# Design review: a minibinder against phosphinothricin N-acetyltransferase

The target was phosphinothricin N-acetyltransferase.

Target sequence: MIRDVRIEDSDAIAAIYNHYVVNSTVTFEVEAITGTEIAKRIQANLDSDLPWLIAEAEGNVIGYCYATPWKARKAYQHSVEISVYLDADSHTKGIGTQLYAALFTQLKTQNVHAVMAGIALPNEASIALHEKHNMQKVAHFKQVGKKFGQWIDVAYWQVIL

Starting binder sequence: QPPVTLEMIVRGARGYEEALRRFREARREYRRAKGTERSREKLRAYRRARKALRAANIAFLAVMQRLVKQNESAAPVFLRLQAAFQRAIR

In silico complex, binder last:
């Protein structure tokens, strides 16, 4: 089931996210963050009137996605960046597709024009998900991140709504 | 941000090692129970233990990442712990 985020989801979201923070390069967060910090990010997102969605199964949060403003200057107000994270222990298939389907449905109603997603490479599963939602690769930044002693490329996918 | 202490590292390592021990036991019990009436209960216990191991890994690696930030010479140890976890949880 896909639903809007609640502040009470913050610890469950932190548990999902922190796995990737300490065990992967898919996020450039380098230190685990608290549920309190996630709660602050949720509130800031709600204050921006942008969606943050939860995938739930059997009473458990199994994934989430959200949109944030692309950049602060006023001319960017119709552009967003999107992100998705799935519980590493989940057995449910197609959750990313369900989350993004709901996310794009909401963004289409909210005067959003450009949607970007940054993907740390390599990540074929993320690429496939984004391309399944009609996004196309538009930029490739070489060695823009460093994590675990490795230089990491980030590429961007985009769709115009 | 306060410095990482030896006590923090030891606590993280012990918590991880205990969770790993419990995970390996639960995995063995589930594997022995496959195809029997107890399989469903043992699968639930295995999944709980796996989630606990992941939580303990996050807690331990969070401490070790702070240590790496304070002293880059700890990076090889961090990477070995990360790789060991990835092998163990498979």
């Amino acid at each position: 089931m896909i639903r809007d985020v609640r502040i009470e989801d913050s610890d469950a979201i932190a548990a999902i996210y922190n796995h990737y923070v300490v065990n992967s390069t898919v996020t450039f967060e380098v230190e685990a963050i608290t549920g309190t910090e996630i709660a602050k990010r949720i509130q800031a997102n709600l204050d921006s009137d942008l969606p943050w969605l939860i995938a739930e199964a059997e009473g458990n949060v199994i994934g989430y996605c959200y949109a944030t403003p692309w950049k602060a200057r006023k001319a960017y107000q119709h552009s967003v960046e999107i992100s998705v994270y799935l519980d590493a222990d989940s057995h449910t298939k197609g959750i990313g597709t369900q989350l993004y389907a709901a996310l794009f449905t909401q963004l289409k109603t909210q005067n959003v024009h450009a949607v970007m997603a940054g993907i740390a490479l390599p990540n074929e599963a993320s690429i496939a998900l984004h391309e399944k939602h009609n996004m196309q690769k538009v930029a490739h930044f070489k060695q823009v991140g460093k994590k675990f002693g490795q230089w990491i490329d980030v590429a961007y996918w985009q769709v115009i709504l | 941000q306060p410095p990482v202490t030896l006590e923090m590292i030891v606590r993280g390592a012990r918590g991880y090692e205990e969770a790993l021990r419990r995970f390996r036991e639960a995995r063995r019990e589930y594997r022995r129970a496959k195809g029997t009436e107890r399989s469903r209960e043992k699968l639930r216990a295995y999944r709980r233990a796996r989630k606990a191991l992941r939580a303990a890994n996050i807690a331990f690696l969070a401490v070790m990442q702070r240590l790496v930030k304070q002293n880059e010479s700890a990076a090889p140890v961090f990477l070995r712990l990360q790789a060991a976890f990835q092998r163990a949880i498979r």

All structures and binding outcomes described here were predicted by computation, and none was measured.

## Gln65Met

The starting binder was the first template, meaning the best design so far, on which each edit was made and judged. Its Gln65, on helix 2, only grazed target Val30 and Glu31, and was changed to methionine.

The design came out ahead in the prediction and became the template. Met65 lay against target Val21, Val22, Val30 and Phe148, a nonpolar patch that probably suited a flexible hydrophobic side chain better than an amide. The gain came even though binder Arg47 lost contact with target His91 and binder Arg54 lost its hydrogen bond to target His19.

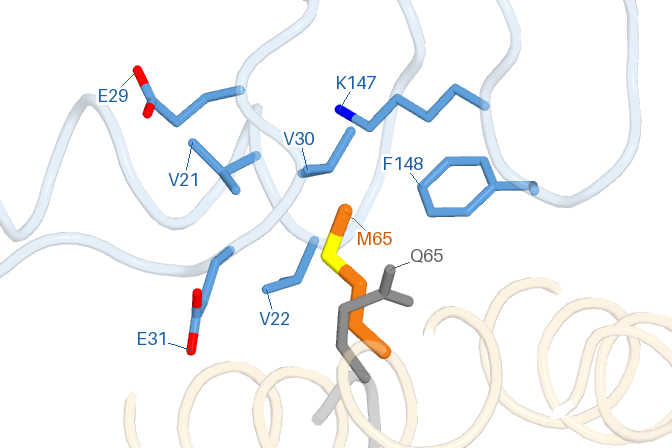
Gln65Met, with the old side chain in gray, the new one in orange and target residues, including Val21, Val22, Val30 and Phe148, in blue. In every panel, a dashed line is a polar contact in that particular model; the discussion ignores those that don't recur across predictions.

## Gln82Arg

Binder Gln82, on helix 3, hydrogen-bonded to the backbone of target Val22 and rested against Asn23. With arginine in its place, the design fell behind in the prediction, and glutamine stayed. Arg82 touched target Asn23 and Phe148 but lacked the backbone bond, which the added contact apparently could not replace.

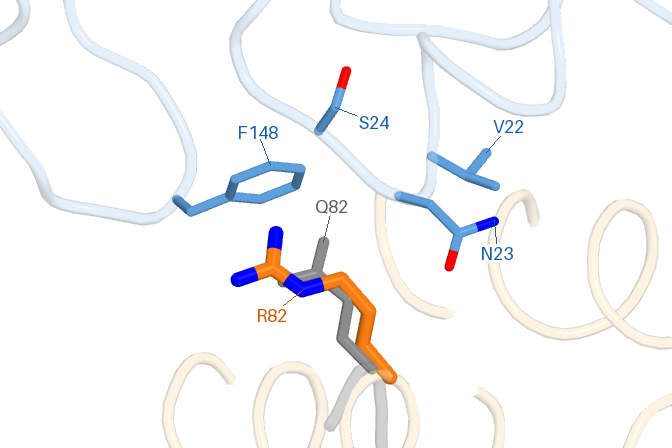
Gln82Arg beside target Val22, Asn23, Ser24 and Phe148.

## Phe85Asp

Aspartate replaced binder Phe85, whose ring reached from helix 3 to target Asn23. This design finished far behind in the prediction and was dropped. It could not be placed reliably on the target, so its contacts were unknown. Exchanging a broad ring for a short, charged group may have removed packing surface while adding the cost of drawing a carboxylate out of water.

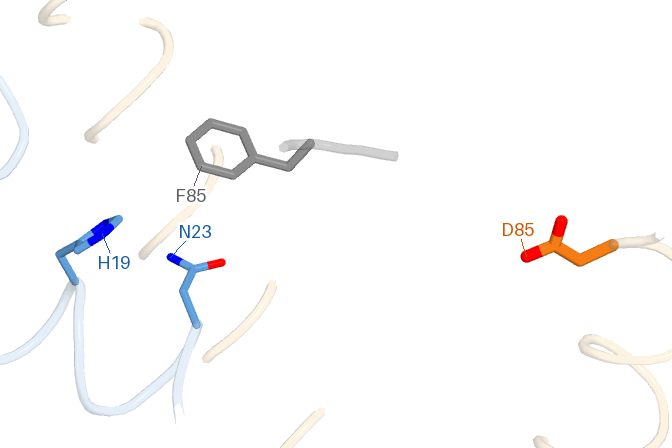
Phe85Asp laid onto the template's pose, with target His19 and Asn23.

## Gln82Leu

Binder Gln82, with its bond to the target's Val22 backbone and its contact with Asn23, was next changed to leucine. The prediction put the design far behind the template, which stood.

Leu82 still met target Asn23, and binder Arg54 gained packing and a hydrogen bond with target His19. A leucine side chain cannot form hydrogen bonds, however, and it may have covered a polar backbone group without giving it a partner.

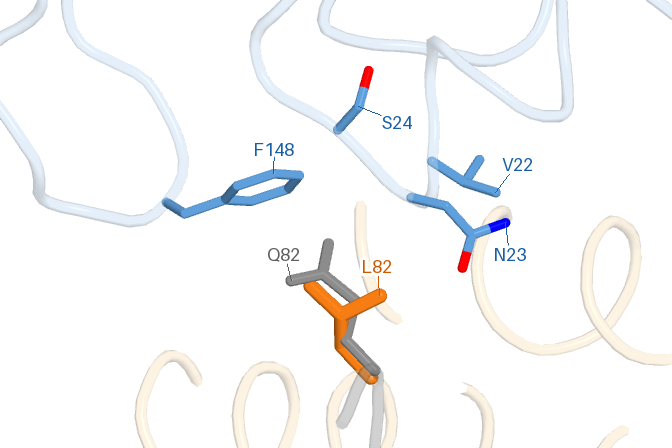
Gln82Leu with target Val22, Asn23, Ser24 and Phe148.

## Ile58Val

Binder Ile58, on helix 2, sat against target Asn18 and His19. Shortening it to valine brought the design out ahead in the prediction, and Val58 joined Met65 in the template.

Valine touched the same target residues, so the contacts did not explain the gain. Possibly a side chain with the same branching and one carbon fewer fitted more easily against the target helix.

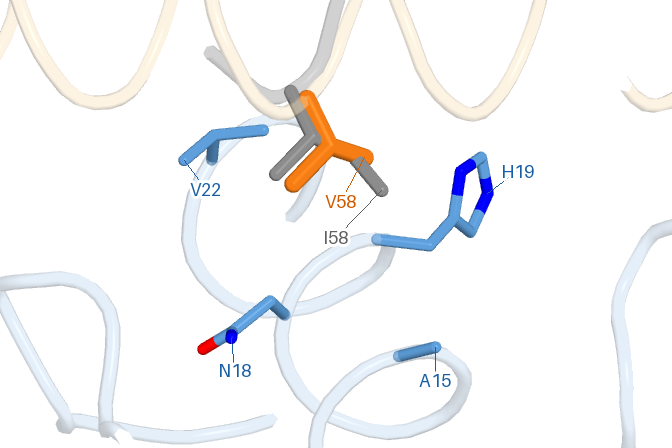
Ile58Val facing target Ala15, Asn18, His19 and Val22.

## Arg66Tyr

On helix 2, binder Arg66 leaned on target Glu31 and was exchanged for tyrosine. The result trailed the template in the prediction and was not kept. Tyr66 also met Glu31, and binder Lys69 gained packing against that residue, so lost contact was not the evident cause. A positive charge may simply have been the better neighbor for the glutamate.

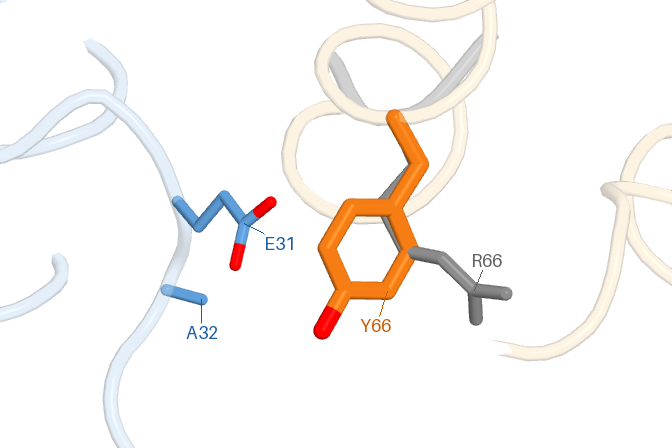
Arg66Tyr near target Glu31 and Ala32.

## Gln82Arg with Val58 in place

In the template carrying Val58, binder Gln82 still bonded to the target's Val22 backbone and touched Asn23. Arginine was substituted here too, and the design again came out behind in the prediction and was set aside. As before, Arg82 lay against target Asn23 and Phe148 without the backbone bond, suggesting that the smaller residue at 58 had not changed what this position needed.

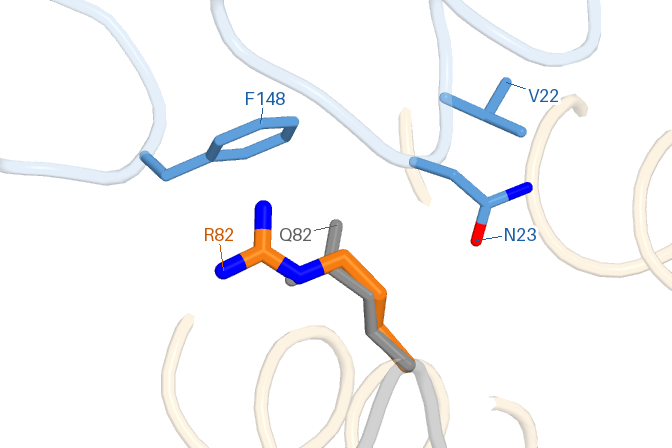
Gln82Arg alongside target Val22, Asn23 and Phe148.

## Gln86Met

Methionine replaced binder Gln86, a helix 3 residue in marginal contact with target Asn23. The design came out about level in the prediction, and the template kept glutamine. Met86 found no consistent partner on the target. This position probably lay too near the edge of the interface for either side chain to matter much.

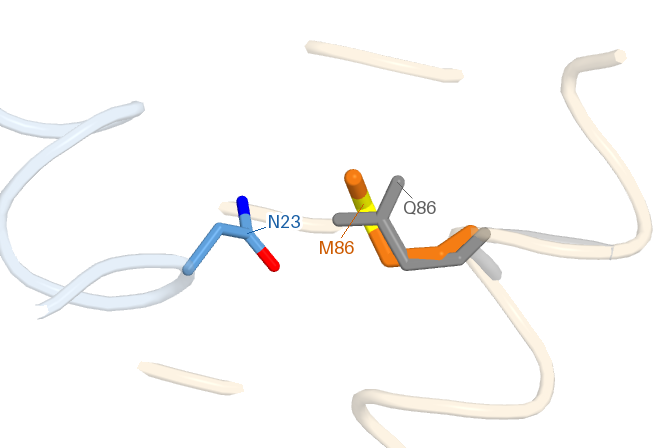
Gln86Met and target Asn23.

## Ala75Met

Binder Ala75, on helix 3, had no lasting contact with the target. When it was lengthened to methionine, the design moved ahead in the prediction, and the template now carried Ile58Val/Gln65Met/Ala75Met.

Met75 reached target Phe148, a loop residue also contacted by binder Met65 and Phe78. The longer side chain likely spanned a gap that alanine could not, extending the hydrophobic cover around the aromatic ring.

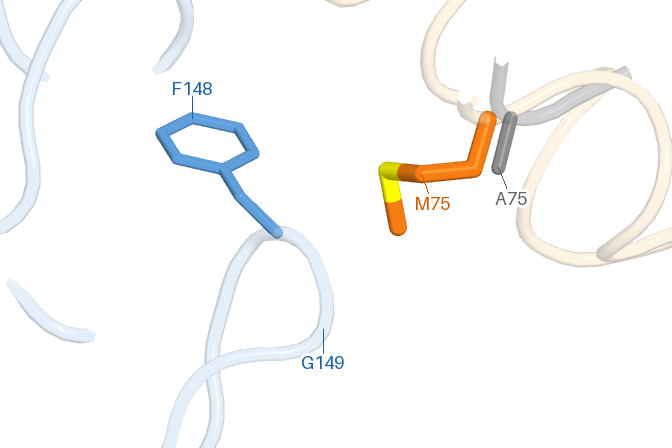
Ala75Met beside target Phe148 and Gly149.

## Arg50Phe

Binder Arg50, on helix 2, lay against target Asp89 and formed a salt bridge with it. Phenylalanine at this position left the design far behind in the prediction, so arginine was retained. No dependable binding arrangement emerged from which to read new contacts. The likely cost was the salt bridge, since a neutral ring offers no countercharge to an acidic loop residue.

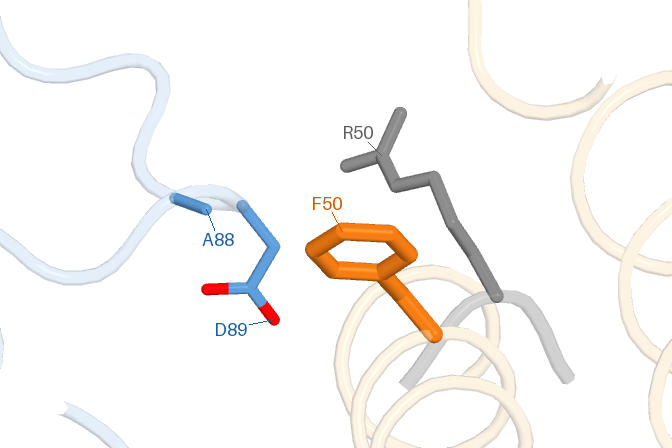
Arg50Phe with target Ala88 and Asp89.

## Leu61Gly

Glycine replaced binder Leu61, which extended from helix 2 onto target Val22. The design landed behind in the prediction and was discarded. Gly61 scarcely reached Val22, and binder Gln82 no longer rested on target Asn23. Removing the side chain probably left a gap in the hydrophobic contact, and glycine's flexibility may also have loosened the helix.

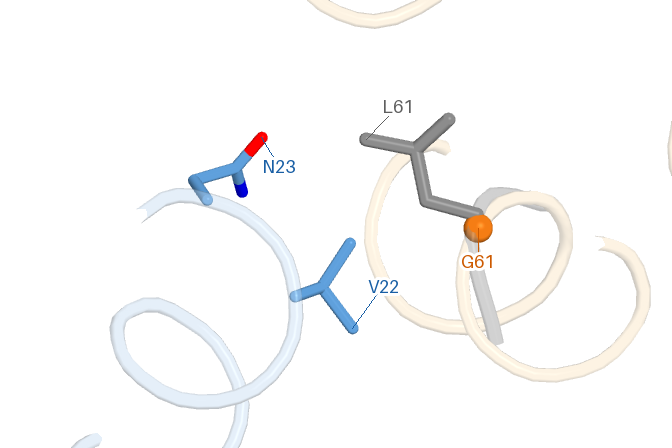
Leu61Gly opposite target Val22 and Asn23.

## Val58His

Binder Val58, in contact with target Asn18 and His19, was changed to histidine. In the prediction this design ended far behind, and valine remained. Its placement on the target was too uncertain to assign contacts. Given that valine had outperformed the larger isoleucine, a plausible reading was that the rigid, polar ring did not fit the available space.

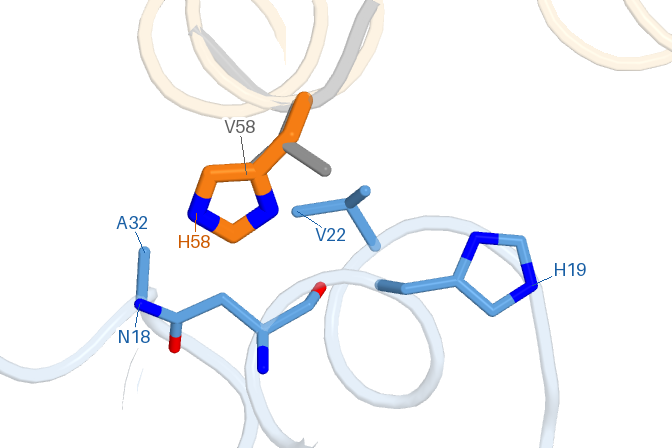
Val58His superimposed on the template's pose, with target Asn18, His19, Val22 and Ala32.

## Lys51Arg

Binder Lys51, on helix 2, just brushed target Asp89 and was swapped for arginine. The prediction placed the design roughly even with the template, and the edit was not carried forward.

Arg51 formed salt bridges with target Asp87 and Asp89 and also lay against the latter, so the contacts alone would have suggested a gain. Exposed ion pairs often add little, because water already solvates the separate charges well, and that may have applied here.

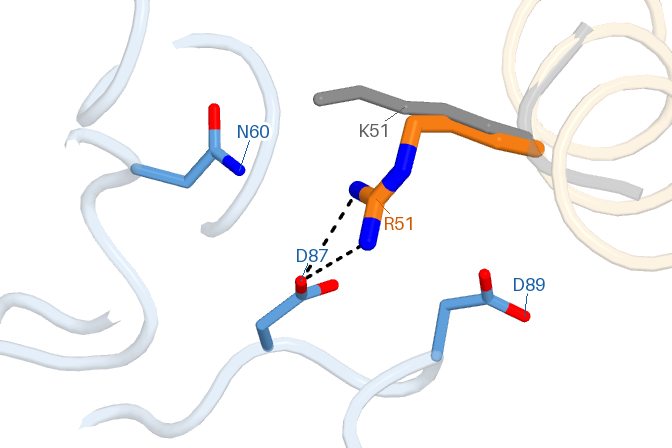
Lys51Arg near target Asn60, Asp87 and Asp89.

## Phe85Asn

Binder Phe85, resting on target Asn23, was this time changed to asparagine. The design came out behind in the prediction, and the ring was kept. Asn85 held no persistent contact with the target. Together with the aspartate result, this suggested that a short side chain lost useful packing here and that a negative charge made matters worse.

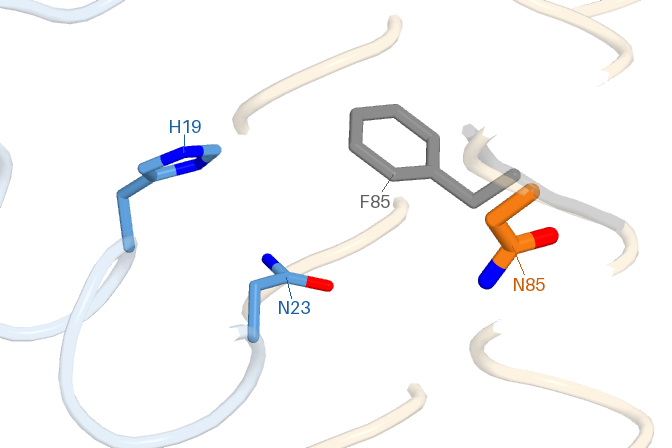
Phe85Asn beside target His19 and Asn23.

## Gln82Arg with Val58 and Met75 in place

Arginine was also tried at binder position 82 in the template carrying Met75, where glutamine retained its bond to the target's Val22 backbone and its contact with Asn23. Once more the design fell behind in the prediction and was not adopted. Arg82 again touched target Asn23 and Phe148 and made no backbone bond. The same result on three templates pointed to a local preference for glutamine.

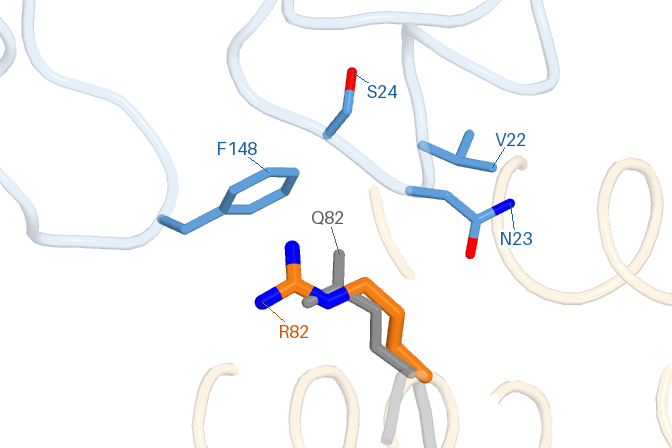
Gln82Arg among target Val22, Asn23, Ser24 and Phe148.

## Val58Asn

Asparagine took the place of binder Val58, which sat against target Asn18 and His19. The design ran behind in the prediction, leaving the template unchanged.

Asn58 kept the contact with His19 but not with Asn18. Elsewhere, binder Arg54 gained packing and a hydrogen bond with target His19, while binder Arg50 lost its packing against target Asp89. Because asparagine is close to valine in size, the result suggested that shape and nonpolar character mattered here as well as compactness.

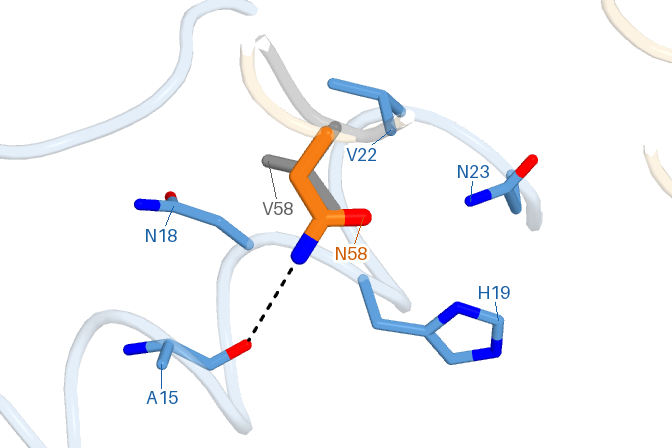
Val58Asn facing target Ala15, Asn18, His19, Val22 and Asn23.

## Gln82His

Histidine was substituted for binder Gln82, the residue bonded to the target's Val22 backbone and lying against Asn23. The design came out far behind in the prediction and was rejected.

His82 touched target Asn23 and hydrogen-bonded to it, but the bond to Val22 was gone. Every replacement at this position lost that bond, which made it the likeliest shared cause. Arginine may have suffered less than leucine or histidine because it was more flexible and reached target Phe148.

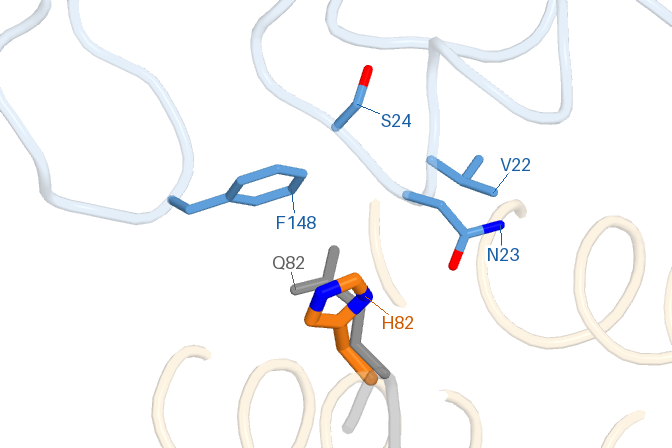
Gln82His with target Val22, Asn23, Ser24 and Phe148.

## Arg54Val

Binder Arg54, on helix 2, lay across target Ala88 and Asp89, hydrogen-bonding to the backbone of the first and forming a salt bridge with the second. Changing it to valine put the design behind in the prediction, and arginine stayed. Val54 made only glancing contact with target His19. It presumably lacked both the reach and the charge to engage the Asp89 loop.

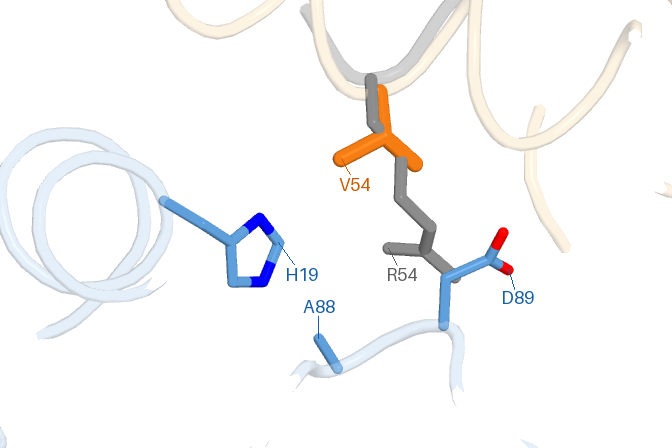
Arg54Val near target His19, Ala88 and Asp89.

## Ile58Val/Gln65Met/Ala75Met

The best design overall combined Ile58Val/Gln65Met/Ala75Met. It came out far ahead of the starting binder in the prediction, and its interface was modelled with confidence.

Final binder sequence: QPPVTLEMIVRGARGYEEALRRFREARREYRRAKGTERSREKLRAYRRARKALRAANVAFLAVMMRLVKQNESAMPVFLRLQAAFQRAIR

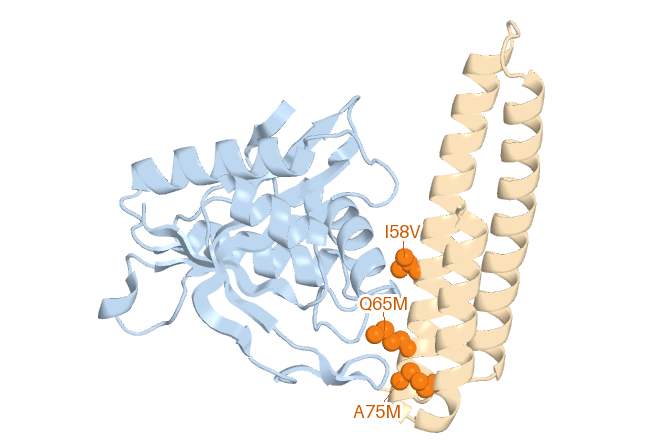
The whole final complex, with the target in pale blue, the binder in pale orange and the side chains of Ile58Val/Gln65Met/Ala75Met as orange spheres.

## What this target wants from a binder

The predictions favored hydrophobic side chains over target Val22, Val30 and Phe148. Binder Leu61, Met65, Met75 and Phe78 supplied them, although Phe78 was never varied. Methionine helped where it could reach this patch and made no clear difference at position 86.

Along the target helix from Asn18 to Asn23, the preferences were specific. Binder position 58 did best with compact, nonpolar valine. Position 82 favored glutamine, apparently for its hydrogen bond to the target's Val22 backbone, and position 85 favored phenylalanine over short polar residues.

At the target's acidic loops, the predictions favored long, positively charged side chains: binder Arg50 and Arg54 at Asp89, and binder Arg66 at Glu31. Binder Lys69 and Gln1 also engaged target Glu31, and binder Asn57 hydrogen-bonded to target Asn23, but their importance went untested.

The predictions argued against replacing those arginines with neutral residues, stripping the side chain from position 61, placing a bulky or polar residue at 58, shrinking position 85, or giving up Gln82. Extra contacts alone did not ensure better predicted binding, as Lys51Arg showed. The favored binder covered the nonpolar patch around target Phe148 while preserving the backbone bond to Val22 and the charge pairing at Glu31 and Asp89.